The target is a 4'-phosphopantetheinyl transferase from an unclassified Streptococcus. Its binding site is largely helical, with a hydrophobic patch bordered by charged side chains and a loop.

Target sequence: MIYGHGIDIQNFERTRVLLEKYDSIMVDLIYTENEWKFIKQCNTDCIFRATLLFSLKESASKALGTGFRGIKYSDIEIKIEKQAYILNIKEGLFKDNFNALLSFTCDRNNIYTSVILEVEYE

Starting minibinder, 76 residues: NFFNKDLFNYFVDKIYKFAKYLIEEKGYSAKEVESALSNLAVKMLFDLADKEYDEKLDMSLYIIYEVYKIIEKESN

The two are predicted to dock like this:
């Protein structure tokens, strides 16, 4: 059963400016340690990774229907498993076990993300 | 410059005390207050990217971020 669906758009240049001016604050507020390691692995495309992960978190918060009320950006963690992005919500924040379906595309300027959260009723 | 240390410390103290009041007297959990501060800081951060640089908004971000770090540390 579909629990919710969220979409989001994020601009690459906006992310670049923020990382140049406020990198430590942005990192601490938004990304997990594992996510930041993933972002930094990309010698040439850190902006793409940072923008994608932020947009996925925004889409997920919209799919939850709560926005970030009562949760932080770092309570949603995107993990990269070989060929797939996997979204996890911190244990104990919701009673439901969510399965997340992620999709994204981009143009030269922006990333566009979509998150569907599914629940399995017993 | 707006980055007077005394003024910065004054606002950090006042906002911290208000955050503690919400936890101790109004029944909000520490997690609710922590996340509210974090998400406010994120909103301020993005406003700074979207608008002409504003020294007062910049100072406000650092004030909110400092209070967030104190509350987070006390919660862990």

All structures and binding effects described here are computed, and none has been measured.

The binder's second helix lies across the target's Leu18, Leu29, Ile30 and Phe54, reaching from the loop around Lys72 to Arg14. Its third helix meets the target's Tyr22, Ile25 and Asp28. Each variant is made from, and compared with, the working design, meaning the best so far. Substituted residues always belong to the binder, and their contact partners to the target.

The first variant pairs Tyr65→Thr with Lys69→Glu in the third helix. Tyr65 rests against Ile25, Asp28 and Leu29 and hydrogen-bonds to Asp28, with which Lys69 forms a salt bridge. The pair is computed to be unfavorable. Thr65 only grazes Ile25 and Leu29, while Glu69 puts negative charge beside Asp28, so lost packing and repulsion may both contribute.

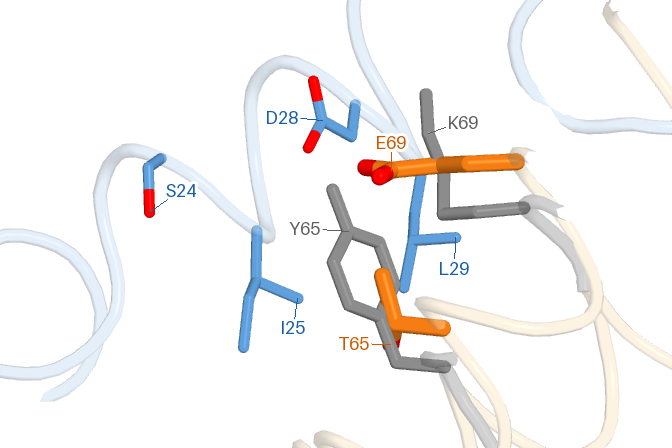
Tyr65→Thr and Lys69→Glu near Ile25, Asp28 and Leu29, with old side chains gray, new ones orange and target residues blue. Only one of the repeated predictions is pictured each time, with dashes for its possible hydrogen bonds; the discussion ignores those that don't recur across predictions.

Ser38→Arg, Val42→Ala, Asp50→Glu and Glu72→Lys come together. Ser38 touches Lys72, Val42 meets Leu29 and Tyr73, and Asp50 and Glu72 form salt bridges with Arg14 and Lys72, respectively. By the model, this variant is far less likely to bind. The binder shifts, both bridges disappear, Ala42 loses Leu29 as Arg38 reaches it, and Glu50 approaches the target's Asp8 and Glu58. Poorer charge pairing is probably part of the cost.

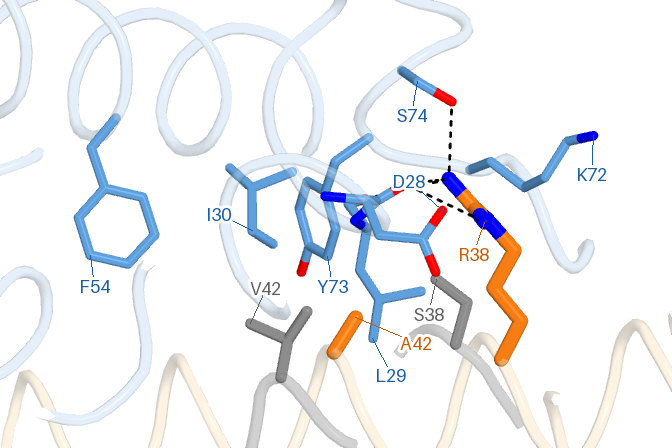
Val42→Ala and Ser38→Arg beside target Leu29, Lys72 and Tyr73.

Lys69→Ile and Glu72→Asp alter the residues that form salt bridges with Asp28 and Lys72, respectively. Predicted binding is essentially unchanged. Asp72 keeps its bridge, whereas Ile69 hardly reaches Asp28, suggesting that the bridge from position 69 is dispensable.

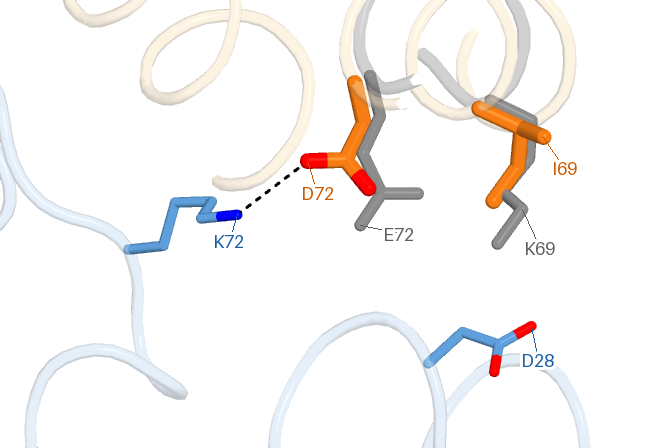
Glu72→Asp and Lys69→Ile with target Asp28 and Lys72.

Lys31→Tyr and Ser35→Thr lie in the second helix. Lys31 pairs with Asp75 but sits near the like charges of Lys72 and Lys90, and Ser35 touches Gly70 and Ile71. The model finds this variant about as likely to bind as the working design. Tyr31 hydrogen-bonds to Asp75 and contacts Lys72 and Leu93, and Thr35 adds Lys72. Contacts lost by the binder's Ser38, Ala41 and Leu45 may offset these gains, and the starting design is retained.

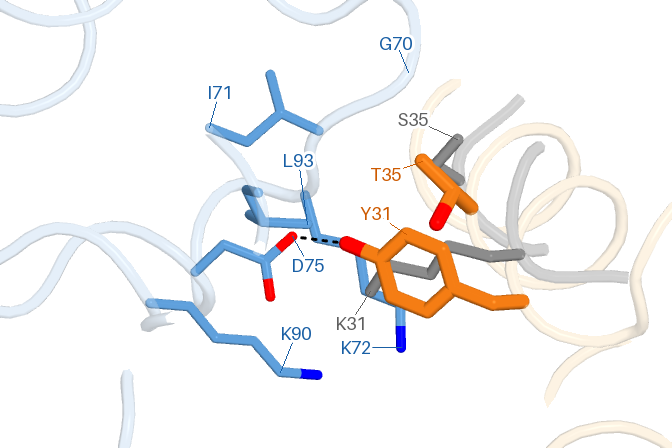
Lys31→Tyr and Ser35→Thr near target Gly70, Ile71, Lys72 and Asp75.

Ser38→Trp replaces the serine beside Lys72, while Phe46→Tyr adds a hydroxyl to a ring set among Arg14, Leu18, Ile30 and Phe54. The computed effect is strongly unfavorable. Trp38 spreads over Phe68, Lys72 and Tyr73, and Tyr46 gains a backbone hydrogen bond with Arg14 but leaves Leu18 and Ile30. Bulk at position 38 may disturb the seating of the helix, although the two effects are not separated.

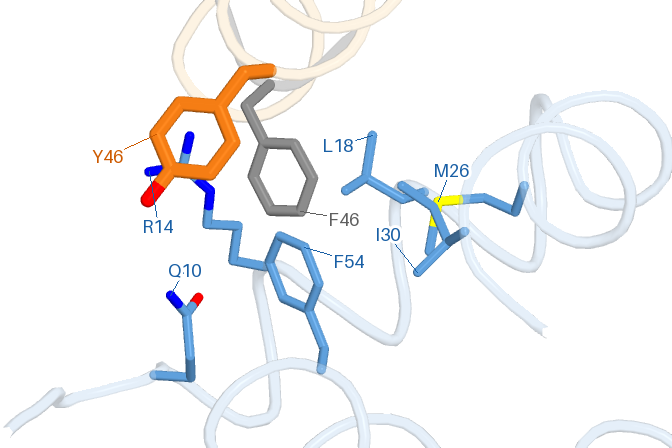
Phe46→Tyr among target Arg14, Leu18, Ile30 and Phe54.

Tyr65→Ile replaces the ring that hydrogen-bonds to Asp28, and Glu72→Arg reverses the charge paired with Lys72. Binding becomes less likely, by the model. Ile65 keeps Ile25 and Leu29 but loses Asp28, and Arg72 only brushes Asp28 and Lys72. The loss of polar interactions along the third helix is a plausible cause.

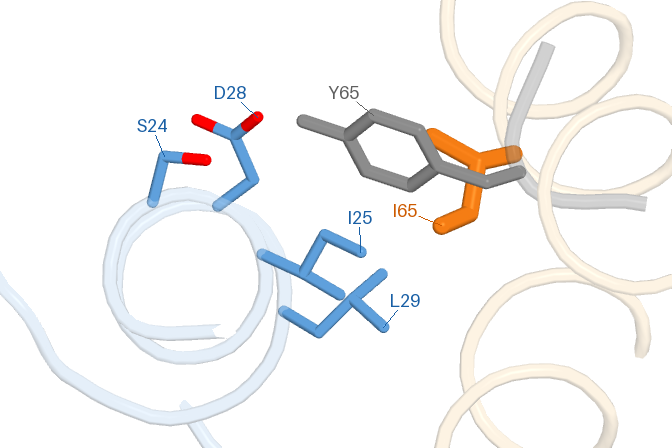
Tyr65→Ile beside target Ile25, Asp28 and Leu29.

Lys31→Tyr returns, again replacing the lysine paired with Asp75, now with Leu61→Met at a position touching Tyr22. The combination is computed to be favorable and becomes the working design. Tyr31 hydrogen-bonds to Asp75 and lies against Lys72, and Met61 spans Tyr22 and Ile25, although the binder's Tyr68 and Glu72 loosen their hold on Lys72. Relief of repulsion and methionine's flexible reach may both help, but Tyr31 brought no gain alongside Thr35, and neither substitution is tested alone.

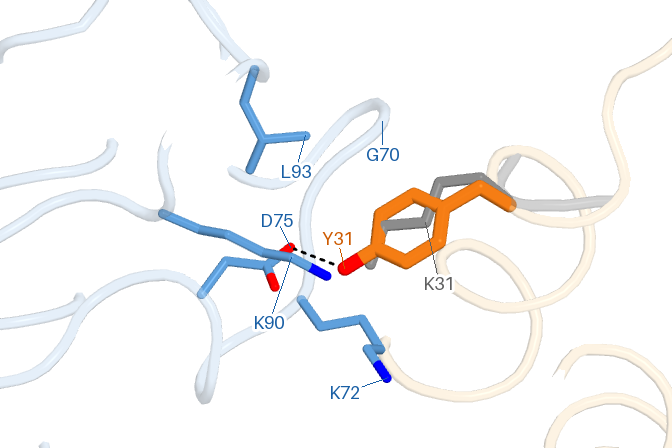
Lys31→Tyr with target Lys72, Asp75 and Lys90.

The next variant carries Glu34→Leu, Leu45→Val, Met61→Phe and Glu72→Lys. Glu34 forms a salt bridge with Lys72, which Glu72 now scarcely reaches; Leu45 contacts Leu18, Tyr22 and Met26, and Met61 contacts Tyr22 and Ile25. The model makes binding far less likely. It cannot place the binder reliably, so a lost bridge or an underfilled hydrophobic patch remains conjecture.

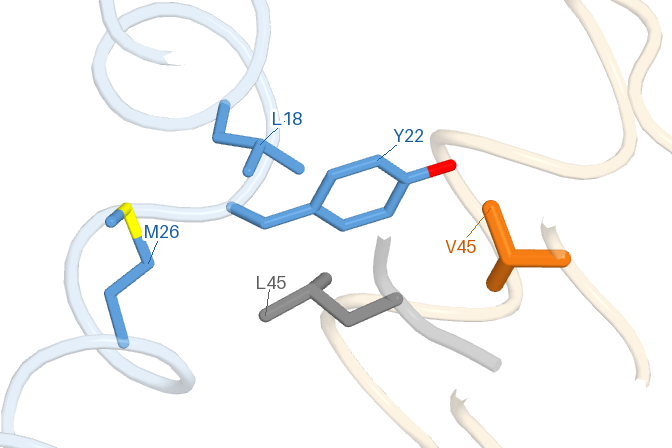
Leu45→Val, overlaid on the earlier design's pose, near target Leu18, Tyr22 and Met26.

Lys5→Tyr and Phe11→Gly change first-helix residues with no stable target contact. They accompany Ser35→Ala, against Gly70 and Ile71, and Asp58→Glu, at a hydrogen bond to Tyr22. This variant is more likely to bind, by the model, and all four substitutions are carried forward. Ala35 keeps the loop contacts, the longer Glu58 rests against Tyr22 as well as bonding to it, and positions 5 and 11 remain uninvolved. Added packing and the helix preference of alanine and glutamate could contribute, but the credit cannot be divided.

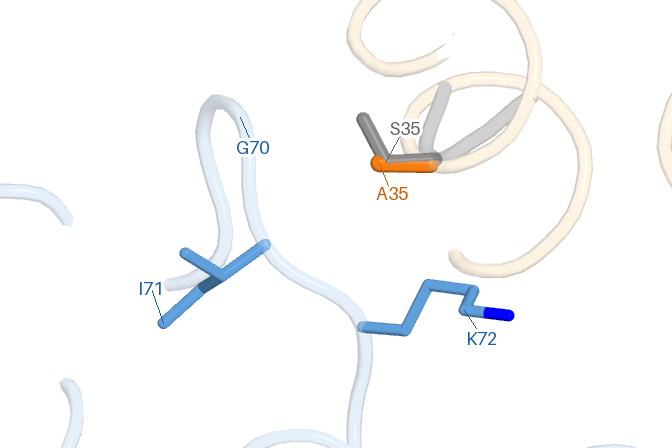
Ser35→Ala beside target Gly70, Ile71 and Lys72.

Ser38→Asp, Leu48→Met, Asp50→Asn and Tyr65→Phe change residues that engage Lys72, Tyr22, Arg14 and Asp28, respectively. Together they are computed to be unfavorable. Asp38 gains a hydrogen bond to the Tyr73 backbone and Met48 keeps Tyr22. However, Asn50 trades a salt bridge for a hydrogen bond, and Phe65 lacks the hydroxyl that bonded to Asp28, losses that may outweigh the gain.

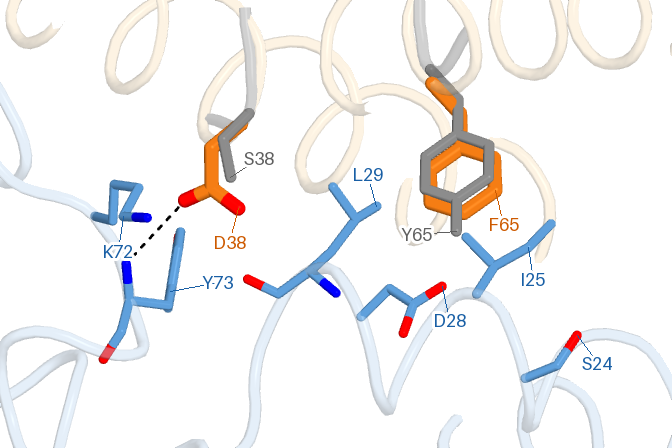
Tyr65→Phe and Ser38→Asp near target Asp28, Leu29, Lys72 and Tyr73.

Phe8→Tyr, outside the interface, is combined with Phe46→Tyr, in the pocket formed by Arg14, Leu18, Ile30 and Phe54. The computed effect is neutral, and the working design stays. Tyr8 makes no lasting contact, and this time Tyr46 keeps the phenylalanine's partners. The pocket seems to tolerate the hydroxyl, which casts suspicion on Trp38 in the earlier pairing.

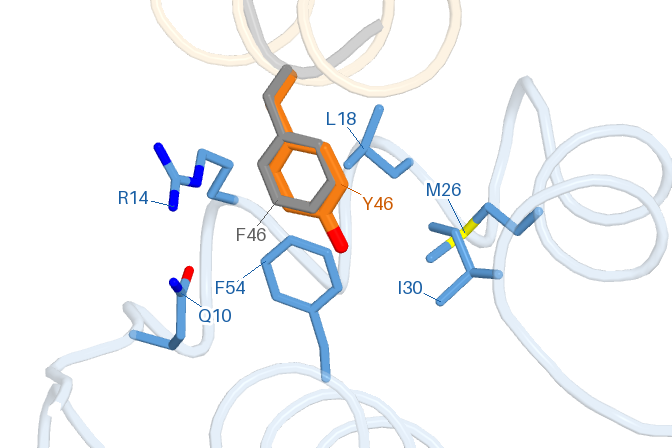
Phe46→Tyr with target Arg14, Leu18, Ile30 and Phe54.

Another variant combines Tyr31→Leu, Val42→Ala, Phe46→Trp and Met61→Phe. Tyr31 bonds to Asp75, Val42 now contacts Leu29, Ile30, Phe54 and Tyr73, Phe46 occupies its pocket, and Met61 spans Tyr22 and Ile25. Binding is much less likely, by the model. Trp46 gains a hydrogen bond to Gln10, but Leu31 disengages, Ala42 retains only Tyr73, and Phe61 only Ile25. A gap at position 42 would fit both variants with alanine there, though neither isolates it.

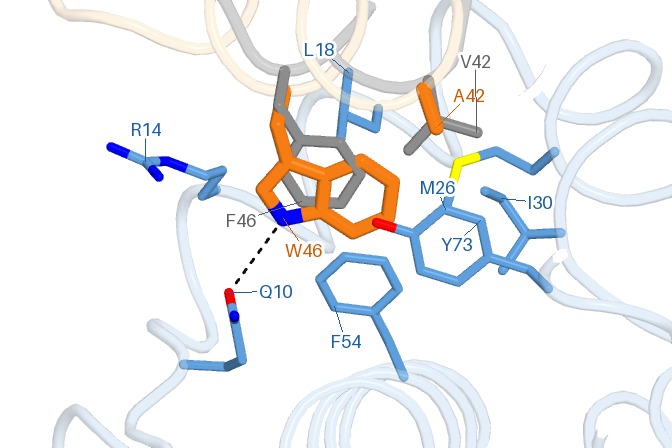
Phe46→Trp and Val42→Ala among target Gln10, Ile30, Phe54 and Tyr73.

Phe46→Leu shrinks the pocket residue, while Met61→Trp enlarges the one against Tyr22 and Ile25. The result is computed to be unfavorable. Leu46 keeps Arg14 and Phe54 but misses Leu18 and Ile30. Trp61 touches only Ile25, and Tyr22 also loses its contact with binder Leu48 and its hydrogen bond to binder Glu58. Both regions probably fit less closely.

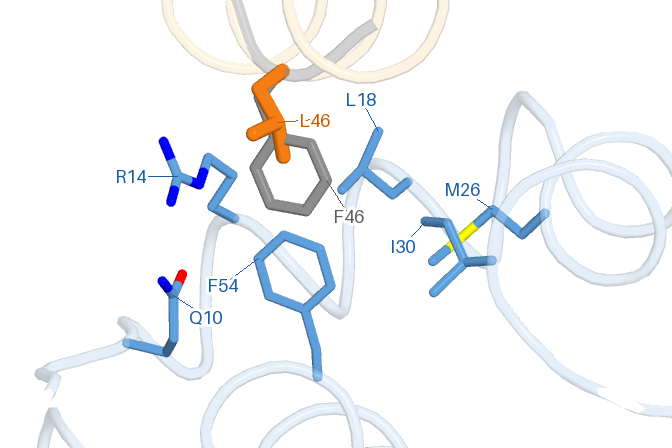
Phe46→Leu near target Arg14, Leu18, Ile30 and Phe54.

Met61→Lys and Tyr62→Lys replace neighbors that both touch Ile25, with Met61 also meeting Tyr22. By the model, the variant is less likely to bind. Lys61 merely skims these residues and Lys62 has no steady partner, consistent with charged side chains covering a nonpolar surface poorly.

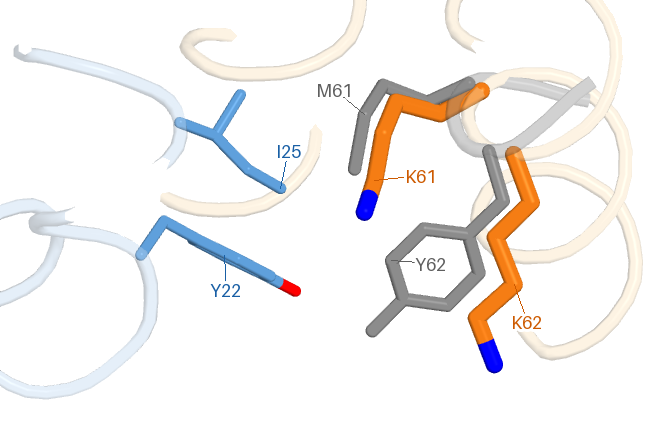
Met61→Lys and Tyr62→Lys beside target Tyr22 and Ile25.

Glu34→Ala, Leu45→Phe, Leu48→Ala and Tyr68→Ser are introduced together. Glu34 pairs with Lys72, both leucines touch Tyr22, and Tyr68 lies against Leu29 and Lys72. The set is computed to be highly unfavorable. No dependable binding arrangement emerges, so contacts cannot explain the result, although trimming three interface side chains while enlarging another could spoil the fit.

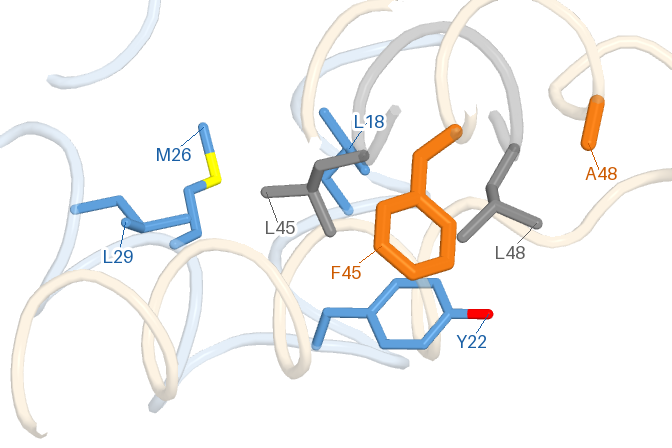
Leu45→Phe and Leu48→Ala, overlaid on the earlier design's pose, near target Leu18, Tyr22 and Met26.

Glu34→Gln neutralizes the partner of Lys72, and Leu48→Pro replaces a leucine resting on Tyr22. The model rates this variant far less likely to bind. Gln34 still hydrogen-bonds to Lys72, but Pro48 leaves Tyr22, and the binder's adjacent Ala49 loses Arg14 and Leu18. Proline lacks the backbone hydrogen that helical bonding requires, so local distortion is a likely contributor.

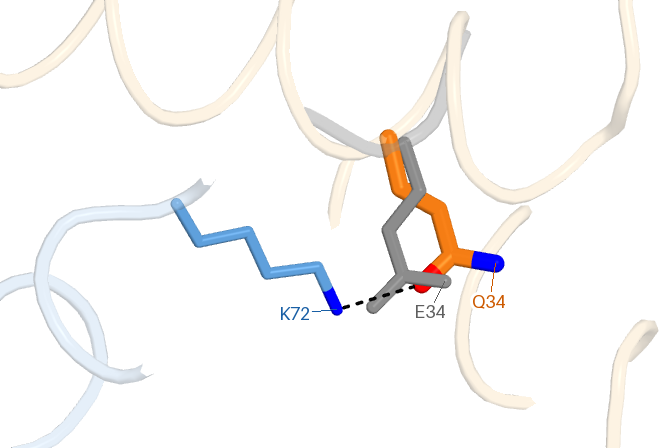
Glu34→Gln beside target Lys72.

Tyr31→Asp, Glu34→Asp and Tyr68→Leu alter residues around the target's Lys72, while Phe46→Glu replaces the ring in the pocket. The computed effect is unfavorable. Asp34 preserves its salt bridge, but Asp31 loses contact and Leu68 hardly meets Leu29. Glu46 pairs with Arg14, yet gives up Leu18, Ile30 and Phe54 and nears the target's Glu58. The new bridge apparently cannot make up for the lost packing.

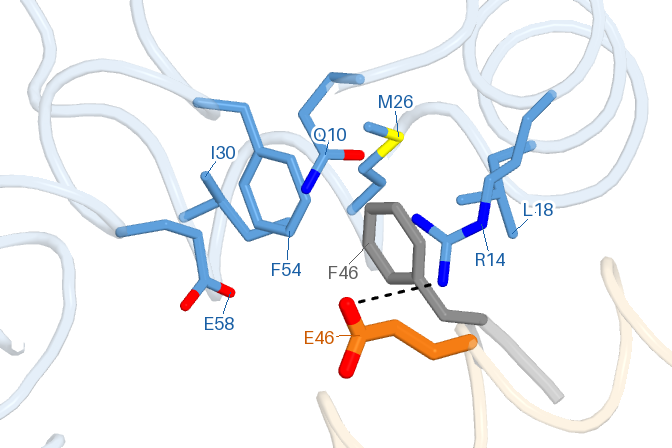
Phe46→Glu among target Arg14, Leu18, Phe54 and Glu58.

Leu45→Phe, Phe46→Tyr, Asp50→Asn and Tyr65→Phe change, respectively, the leucine on Leu18, Tyr22 and Met26, the pocket ring, and the polar partners of Arg14 and Asp28. Binding becomes much less likely, by the model. Phe45 extends to Ile25 and Ile30 and Tyr46 stays seated, but Asn50 leaves Arg14, Phe65 cannot hydrogen-bond to Asp28, and binder Met61 loses Tyr22. The polar losses, perhaps with crowding at position 45, may outweigh the broader packing.

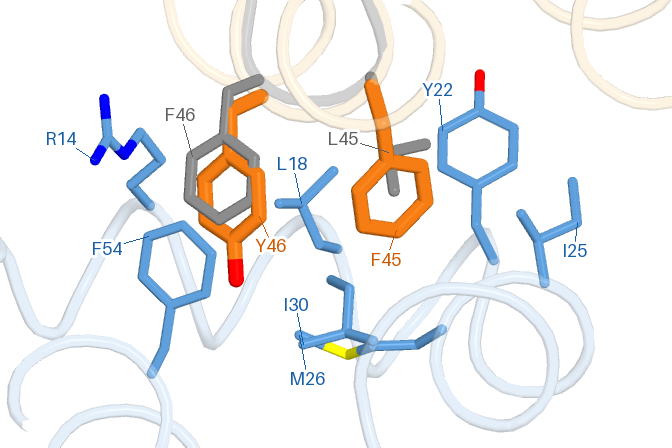
Phe46→Tyr and Leu45→Phe near target Leu18, Tyr22, Ile30 and Phe54.

The best design overall carries Lys5→Tyr, Phe11→Gly, Lys31→Tyr, Ser35→Ala, Asp58→Glu and Leu61→Met. By the model, it is more likely to bind than the starting design, and its interface is predicted with confidence.

Final sequence: NFFNYDLFNYGVDKIYKFAKYLIEEKGYSAYEVEAALSNLAVKMLFDLADKEYDEKLEMSMYIIYEVYKIIEKESN

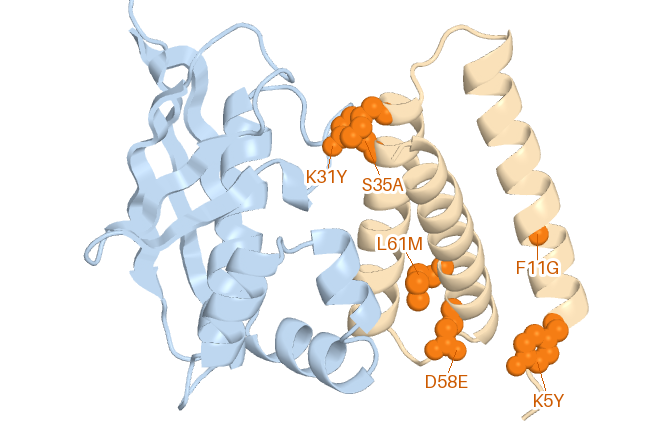
The final complex, with the target pale blue, the binder pale orange and side chains that differ from the start as orange spheres.

The predictions favor a binder whose second helix covers the hydrophobic patch with Val42, Leu45, Leu48 and an aromatic ring at position 46, either phenylalanine or tyrosine. On the third helix, they favor Glu58, a flexible nonpolar Met61 and Tyr62 over the target's Tyr22 and Ile25. Around this core, the preferred binder pairs Asp50 with Arg14, Glu34 with Lys72, Tyr65 with Asp28 and Tyr31 with Asp75. Small residues at 35 and 38 face the target loop, whose backbone hydrogen-bonds to the binder's Asn39, a position never varied.

Because the substitutions came in groups, these preferences are inferences. The salt bridge from binder position 69 appears optional. The predictions disfavor variants that shrink positions 42 or 46, put bulk at 38 or 45, place large rings at 61, bring charge onto the nonpolar surface, remove the polar partners of Arg14 and Asp28 together, or introduce proline into the second helix.